The target is an Lrp/AsnC family transcriptional regulator from Flavobacteriaceae.

Target sequence: MERLDEYDLKILRILQKDSSMSTKKIASALNLTASPVYERIRKLEKEGYIKKYVALLNKKRINKPVTAICMVSLRYHNEGFIDKFDSQIRKLSEVQECYHMAGKVDFFLKINVSGLDEYHDFVRTKLSKIDNIGVLESYFVLKDIIDTTEFYF

Starting binder sequence: MRVRVFVNARVRVPATGIDESLRAEFISDPDRPTARERRVMRQVDRILDYMLDAVDRGLTPGTIFILVIRYEFEN

The predicted pose of the binder on its target:
Amino acid sequence: MERLDEYDLKILRILQKDSSMSTKKIASALNLTASPVYERIRKLEKEGYIKKYVALLNKKRINKPVTAICMVSLRYHNEGFIDKFDSQIRKLSEVQECYHMAGKVDFFLKINVSGLDEYHDFVRTKLSKIDNIGVLESYFVLKDIIDTTEFYF
Amino acid sequence: MRVRVFVNARVRVPATGIDESLRAEFISDPDRPTARERRVMRQVDRILDYMLDAVDRGLTPGTIFILVIRYEFEN
Repeated sequence: MERLDEYDLKILRILQKDSSMSTKKIASALNLTASPVYERIRKLEKEGYIKKYVALLNKKRINKPVTAICMVSLRYHNEGFIDKFDSQIRKLSEVQECYHMAGKVDFFLKINVSGLDEYHDFVRTKLSKIDNIGVLESYFVLKDIIDTTEFYF
Repeated sequence: MRVRVFVNARVRVPATGIDESLRAEFISDPDRPTARERRVMRQVDRILDYMLDAVDRGLTPGTIFILVIRYEFEN
């Protein structure tokens, strides 16, 4: 798709709120028939505007209510240190988000656990196996004020 | 392998009379967890629970929330 038109944008707005909405219902909301809506969705997927469909889980109901924000500073900033950390951190399924930071610390991690004892065990038994970590500073979320996957447009 | 752990935690909630703090420093070995480090983490969990409860009830004047756990990894 060379450009997104207004119907493409309206479809994306609907899907990012509720992707279980049928093609027929989306078409009705846009005063279109189902076939052109289906074709637009297929192109949005093929061209990568839509990455994937997932369910969003309630962290409290799956017993992972404690969110830790972890700031990582590496000991060495030699050649390839980012790629090495990248490959090691990808093996740790407990890590839900990891960003390479431009700033005071090297990496940001987001981890959900059942409690601080589980968090401590994760750090001491799994993160500790990453050789180049110098300092890890942990903060804990008290309230999820805004946590959305939606873009404004 | 071994990690030096620093815990700085404080919860003060004047409305409920809660005022607890914990500052601890210890060495943690991934193969040999100690009873002390487990006790410290249970105390931090309790402090966090007080914070979460206070946020749910609504914050009041004089409330203090501090919770940082710092890990320094040895070479």

All structures and outcomes here are computed predictions, plausible but not confirmed by measurement.

## Design 1: Arg70 to Met

Arg70, on the binder's third strand, touches the target's Val135 and forms a salt bridge with its Glu137. Mutating it to Met is predicted to be harmless. Met keeps only the Val135 contact, so the salt bridge seems dispensable. With nothing gained, the starting sequence remains the working design.

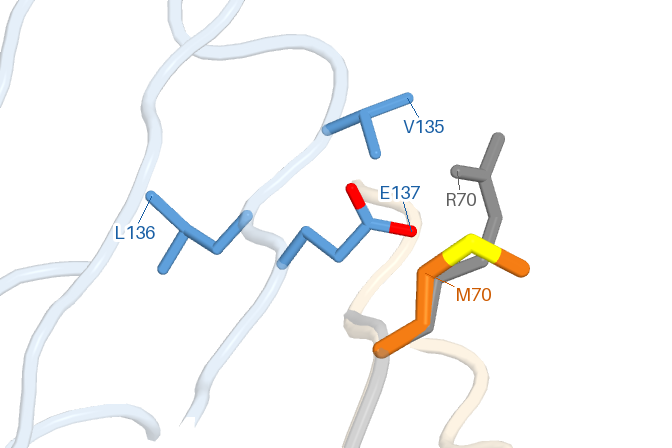
Arg70 to Met, with the old side chain in gray, the new one in orange, and target residues Val135, Leu136 and Glu137 in blue. Each close-up shows one of several predicted models, with close polar atoms joined by dashes; the text counts only contacts that most of the models share.

## Design 2: Pro33 to Val

Pro33 lies in a binder loop, against the target's Arg124. With Val here, predicted affinity increases, and this becomes the working design. Val still touches Arg124, while binder Tyr71 gains packing against target His120. Removing proline's backbone constraint may let the loop settle more comfortably.

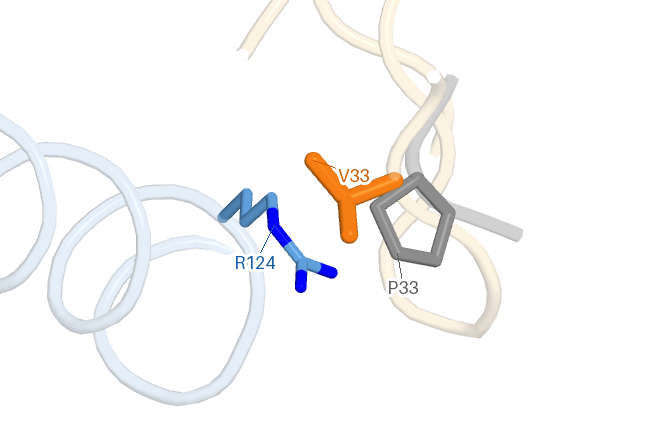
Pro33 to Val beside target Arg124.

## Design 3: Ser28 to Gln

On the binder's second strand, Ser28 only grazes the target's His120 and Arg124. The Gln variant is predicted to bind worse and is dropped. Gln reaches both residues and hydrogen bonds to His120, but binder Pro30 and Val33 lose their contacts with Arg124, and binder Arg38 loses its salt bridge to target Asp117. The longer side chain probably makes its contacts at its neighbors' expense.

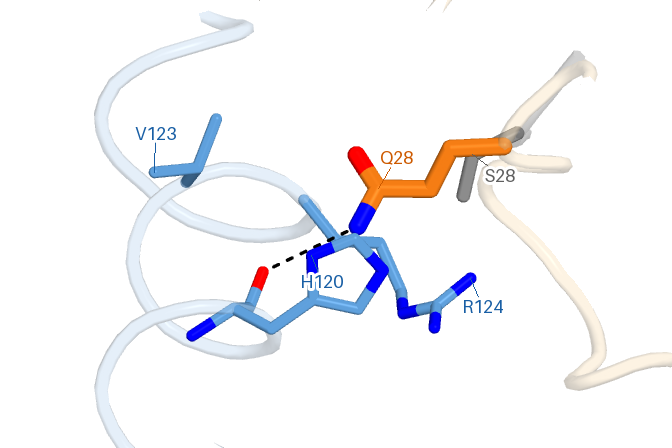
Ser28 to Gln with target His120, Val123 and Arg124.

## Design 4: Asp29 to Thr

Binder loop residue Asp29 hydrogen bonds through its backbone to target Arg124. Thr leaves predicted affinity about the same and is not kept. The bond survives, presumably because it does not depend on the side chain.

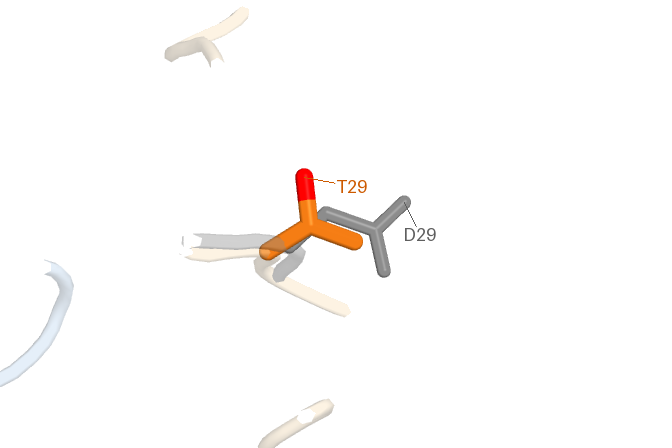
Asp29 to Thr, with no target residue near enough to show.

## Design 5: Phe73 to Met

Phe73, on the binder's third strand, rests against the target's Ser128, Ile133 and Gly134, and its backbone bonds to Arg75 and Gly134. Met is predicted to bind about as well, so Phe stays. Met preserves these contacts and adds target Leu136, suggesting that an aromatic ring is optional.

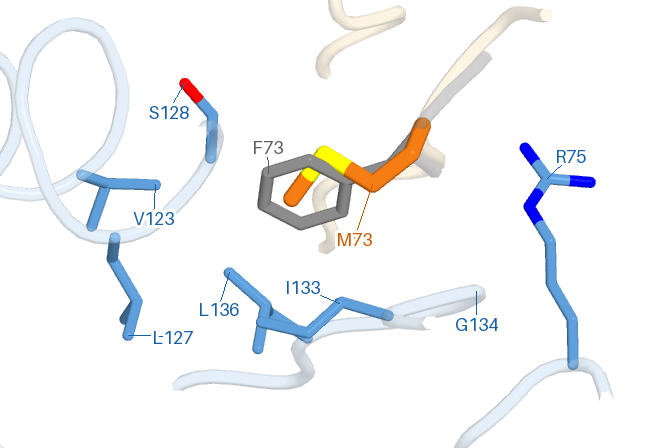
Phe73 to Met among target Arg75, Ser128, Ile133, Gly134 and Leu136.

## Design 6: Val44 to Ile

Val44, in the binder's helix, meets target Leu116. Enlarging it to Ile is predicted to be neutral, and the working design stands. Ile touches the same residue, so its extra carbon apparently adds little. Elsewhere, binder Glu37 loses its hydrogen bond to target His120.

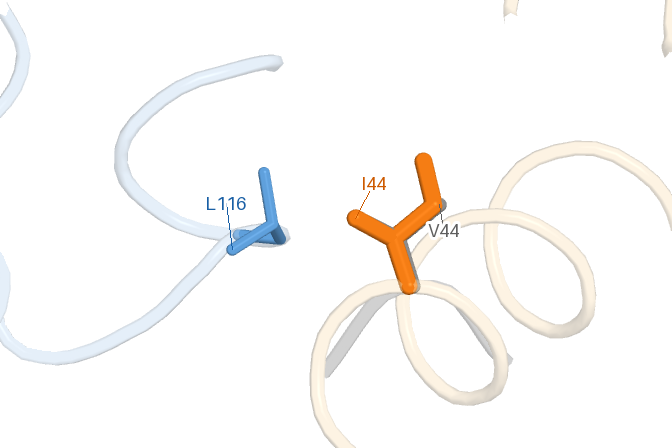
Val44 to Ile next to target Leu116.

## Design 7: Leu52 to Phe

Farther along the binder's helix, Leu52 leans on target Leu142. Predicted binding hardly changes with Phe, which is not carried forward. The ring also meets Leu142, so either large hydrophobic side chain seems to serve.

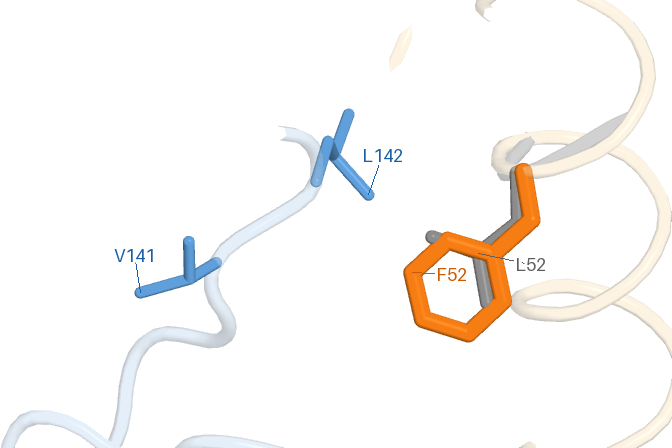
Leu52 to Phe near target Val141 and Leu142.

## Design 8: Phe73 to Val

This mutation shrinks the binder side chain lying against target Ser128, Ile133 and Gly134. It is predicted to be harmless, though it is not adopted. Val gives up packing against Gly134 but retains the other contacts, including the backbone hydrogen bonds, which may matter more here than size.

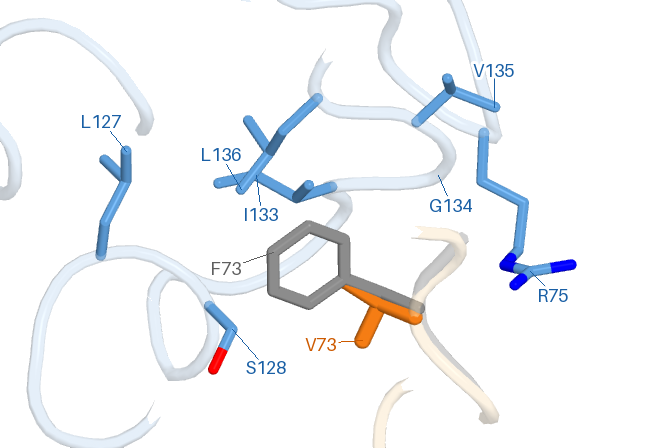
Phe73 to Val with target Arg75, Ser128, Ile133 and Gly134.

## Design 9: Asp45 to Glu and Phe73 to Val

Asp45, in the binder's helix, touches target Gly115 and Leu116 and hydrogen bonds to the latter's backbone. It becomes Glu, while Val again replaces Phe73 beside target Ser128 and Ile133. Predicted affinity holds steady, and neither mutation is kept.

Glu maintains the Leu116 interactions but leaves Gly115, and Val this time loses the bond to target Arg75. Glu may behave much like Asp because it has the same charge and makes the same hydrogen bond.

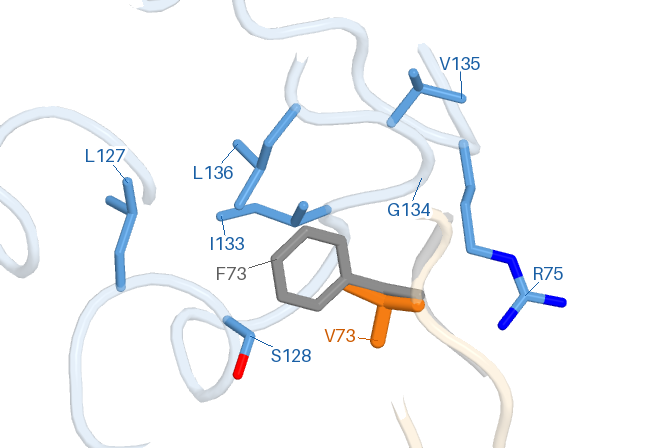
Phe73 to Val, one mutation of the pair, near target Arg75, Ser128, Ile133 and Gly134.

## Design 10: Glu37 to Trp and Leu52 to Val

Both positions are on the binder's helix, where Glu37 hydrogen bonds to target His120 and Leu52 contacts target Leu142. The double mutant is a far poorer predicted binder and is set aside.

Trp lies against His120, and Val scarcely reaches Leu142. Binder Phe26 loses His120, while binder Arg38 loses its salt bridges to target Asp117 and Asp121. Design 6 tolerates losing the Glu37 hydrogen bond, so crowding by Trp or thinner packing from Val is a likelier cause, though their effects cannot be separated.

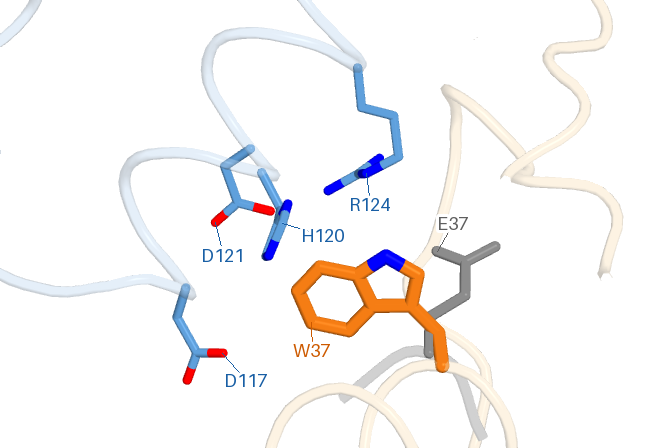
Glu37 to Trp facing target Asp117, His120, Asp121 and Arg124.

## Design 11: Tyr71 to Leu and Phe73 to Ile

Tyr71, on the binder's third strand, nestles among target Tyr119, His120, Val123 and Leu136 and hydrogen bonds to His120. Nearby Phe73 covers target Ser128, Ile133 and Gly134. With Leu and Ile in their places, the design is predicted to bind more weakly and is not retained.

Ile preserves the contacts of Phe73, but Leu keeps only Val123 and the backbone bond to Leu136. The salt bridge from binder Arg38 to target Asp117 also disappears. Since position 73 accepts Met and Val, losing Tyr71 is the more probable cause.

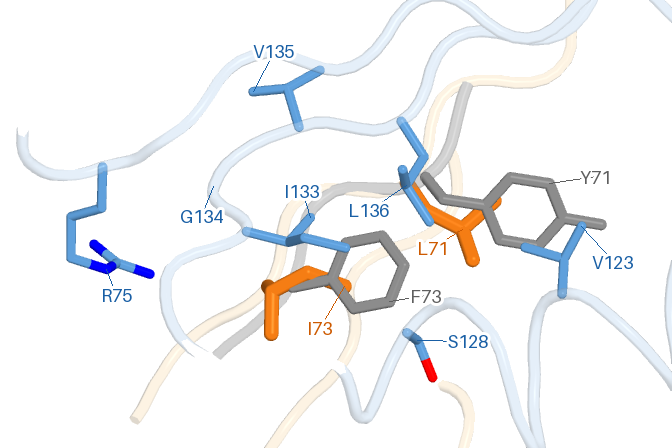
Tyr71 to Leu and Phe73 to Ile with target Val123, Ser128, Ile133 and Leu136.

## Design 12: Asp29 to Asn

Asn removes the charge from binder Asp29, whose backbone bonds to target Arg124. The mutation makes no real difference to predicted affinity, so Asp stays. As with Thr, the bond persists, again suggesting that the backbone does the work.

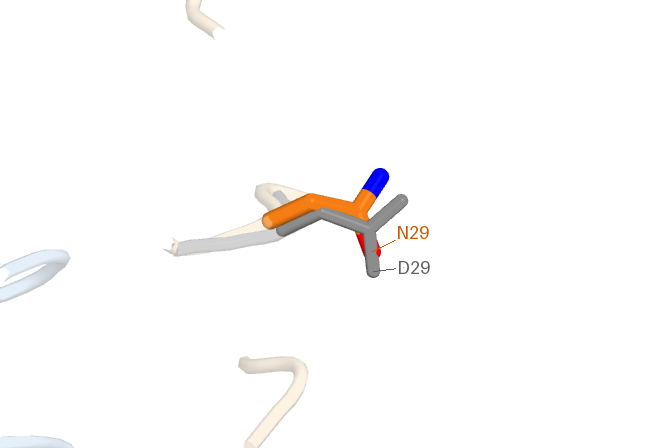
Asp29 to Asn, with no target residue close enough to draw.

## Design 13: Arg38 to His and Met51 to Trp

In the binder's helix, Arg38 forms salt bridges with target Asp117 and Asp121, though it also sits near the like-charged Arg124. Met51 touches target Leu142. When they become His and Trp, predicted affinity decreases sharply, and both mutations are discarded.

His makes no lasting target contact. Trp touches Leu142 and hydrogen bonds to its backbone, but binder Leu52 loses its hold there. The missing salt bridges are a plausible cause, although the bulk of Trp may contribute.

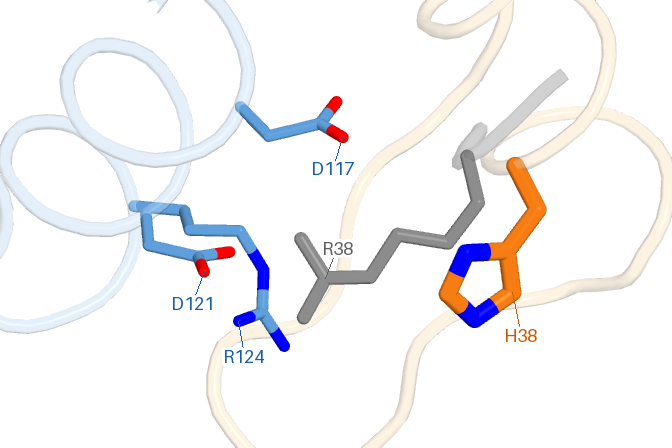
Arg38 to His opposite target Asp117, Asp121 and Arg124.

## Design 14: Tyr71 to Phe

This mutation removes just the hydroxyl from binder Tyr71, which hydrogen bonds to target His120. It is predicted to be harmful, so Tyr stays. Phe still fits against target Tyr119, Val123 and Leu136, but neither touches nor bonds to His120. Binder Glu37 and Ile69 also lose hydrogen bonds, yet those losses are tolerated separately in Designs 6 and 8, which points to the hydroxyl itself.

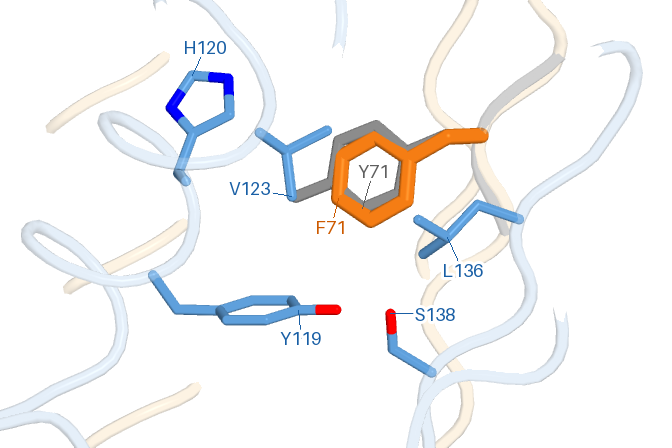
Tyr71 to Phe among target Tyr119, His120, Val123, Leu136 and Ser138.

## Design 15: Asp45 to Gln

Binder Asp45 sits against target Gly115 and Leu116, bonding to the Leu116 backbone. The Gln variant is predicted to bind more tightly and becomes the working design.

Gln keeps the Leu116 bond and packing but leaves Gly115. Binder Leu48 gains contact with Leu116 as binder Met41 loses it. Similarly sized Glu brings no gain in Design 9, so the benefit may come from shedding a negative charge near target Asp117.

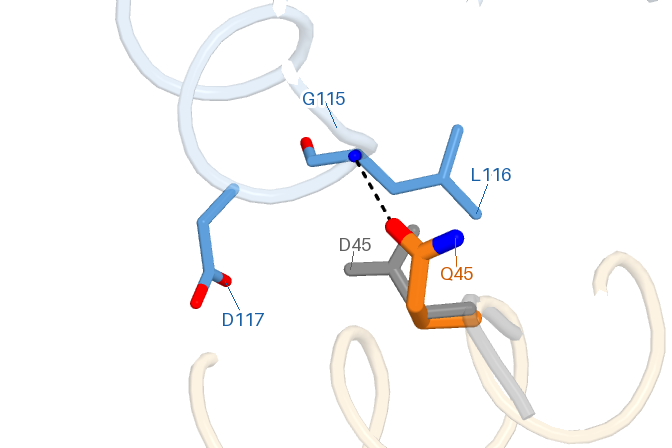
Asp45 to Gln beside target Gly115, Leu116 and Asp117.

## Design 16: Val3 to Ile and Val44 to Ala

Val3, on the binder's first strand, has no stable contact with the target, while helix residue Val44 touches target Leu116. Together, Ile3 and Ala44 are predicted to be helpful, and both join the working design. Ile just brushes target Arg124 and Ser128, and Ala hardly meets Leu116. These contacts do not explain the gain, and neither mutation is tested alone.

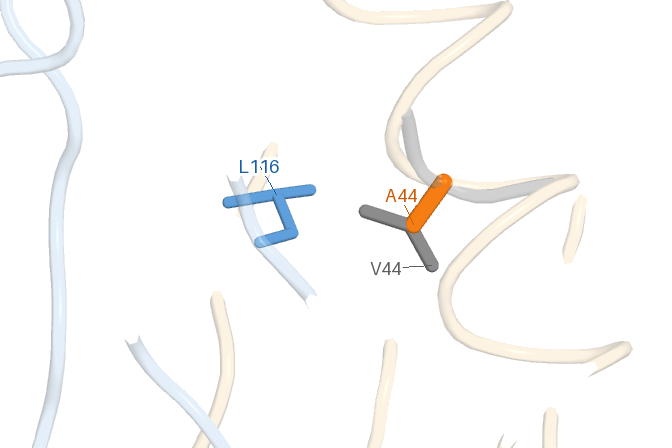
Val44 to Ala next to target Leu116.

## What this target wants

Design 16 is the best overall, carrying Val3 to Ile, Pro33 to Val, Val44 to Ala and Asp45 to Gln. It is predicted to bind far better than the starting binder, and its interface is modelled with confidence.

Final binder sequence: MRIRVFVNARVRVPATGIDESLRAEFISDPDRVTARERRVMRQAQRILDYMLDAVDRGLTPGTIFILVIRYEFEN

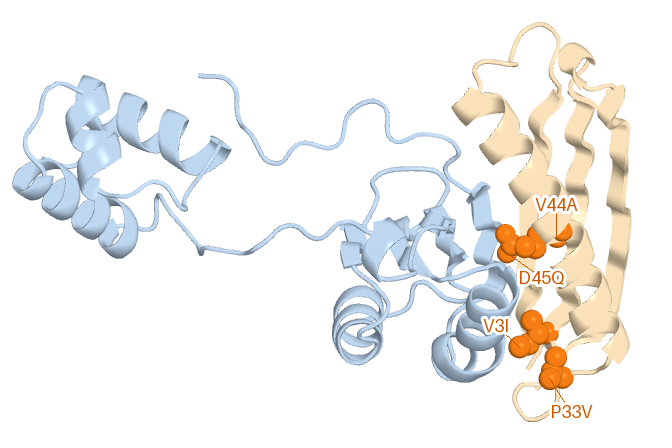
The final complex, with the target in pale blue, the binder in pale orange, and side chains that differ from the start as orange spheres.

The predictions favor a binder strand that pairs with the target's backbone, joining binder Ile69, Tyr71 and Phe73 to target Ser138, Leu136 and Gly134. Position 71 does best with Tyr, whose ring meets a hydrophobic patch and whose hydroxyl reaches target His120. Position 73 accepts Phe, Met or Val, and position 70 can do without its salt bridge.

Along the binder's helix, they favor neutral Gln at 45 for bonding to the backbone of target Leu116, and apparently Arg at 38 opposite target Asp117 and Asp121. Most of the poorer predicted binders lose that bridge to Asp117, although no design isolates it. Leu or Phe at 52 suits target Leu142, and position 44 can be small, at least alongside Ile3. In the binder's loop, Val is preferred to Pro at 33, while position 29 takes Asp, Asn or Thr.

The predictions argue against removing the Tyr71 hydroxyl or lengthening binder Ser28 to Gln, and, less certainly, against Trp at 37 or 51. Around target His120 and Arg124 especially, a new contact seems a poor trade when it displaces those already there.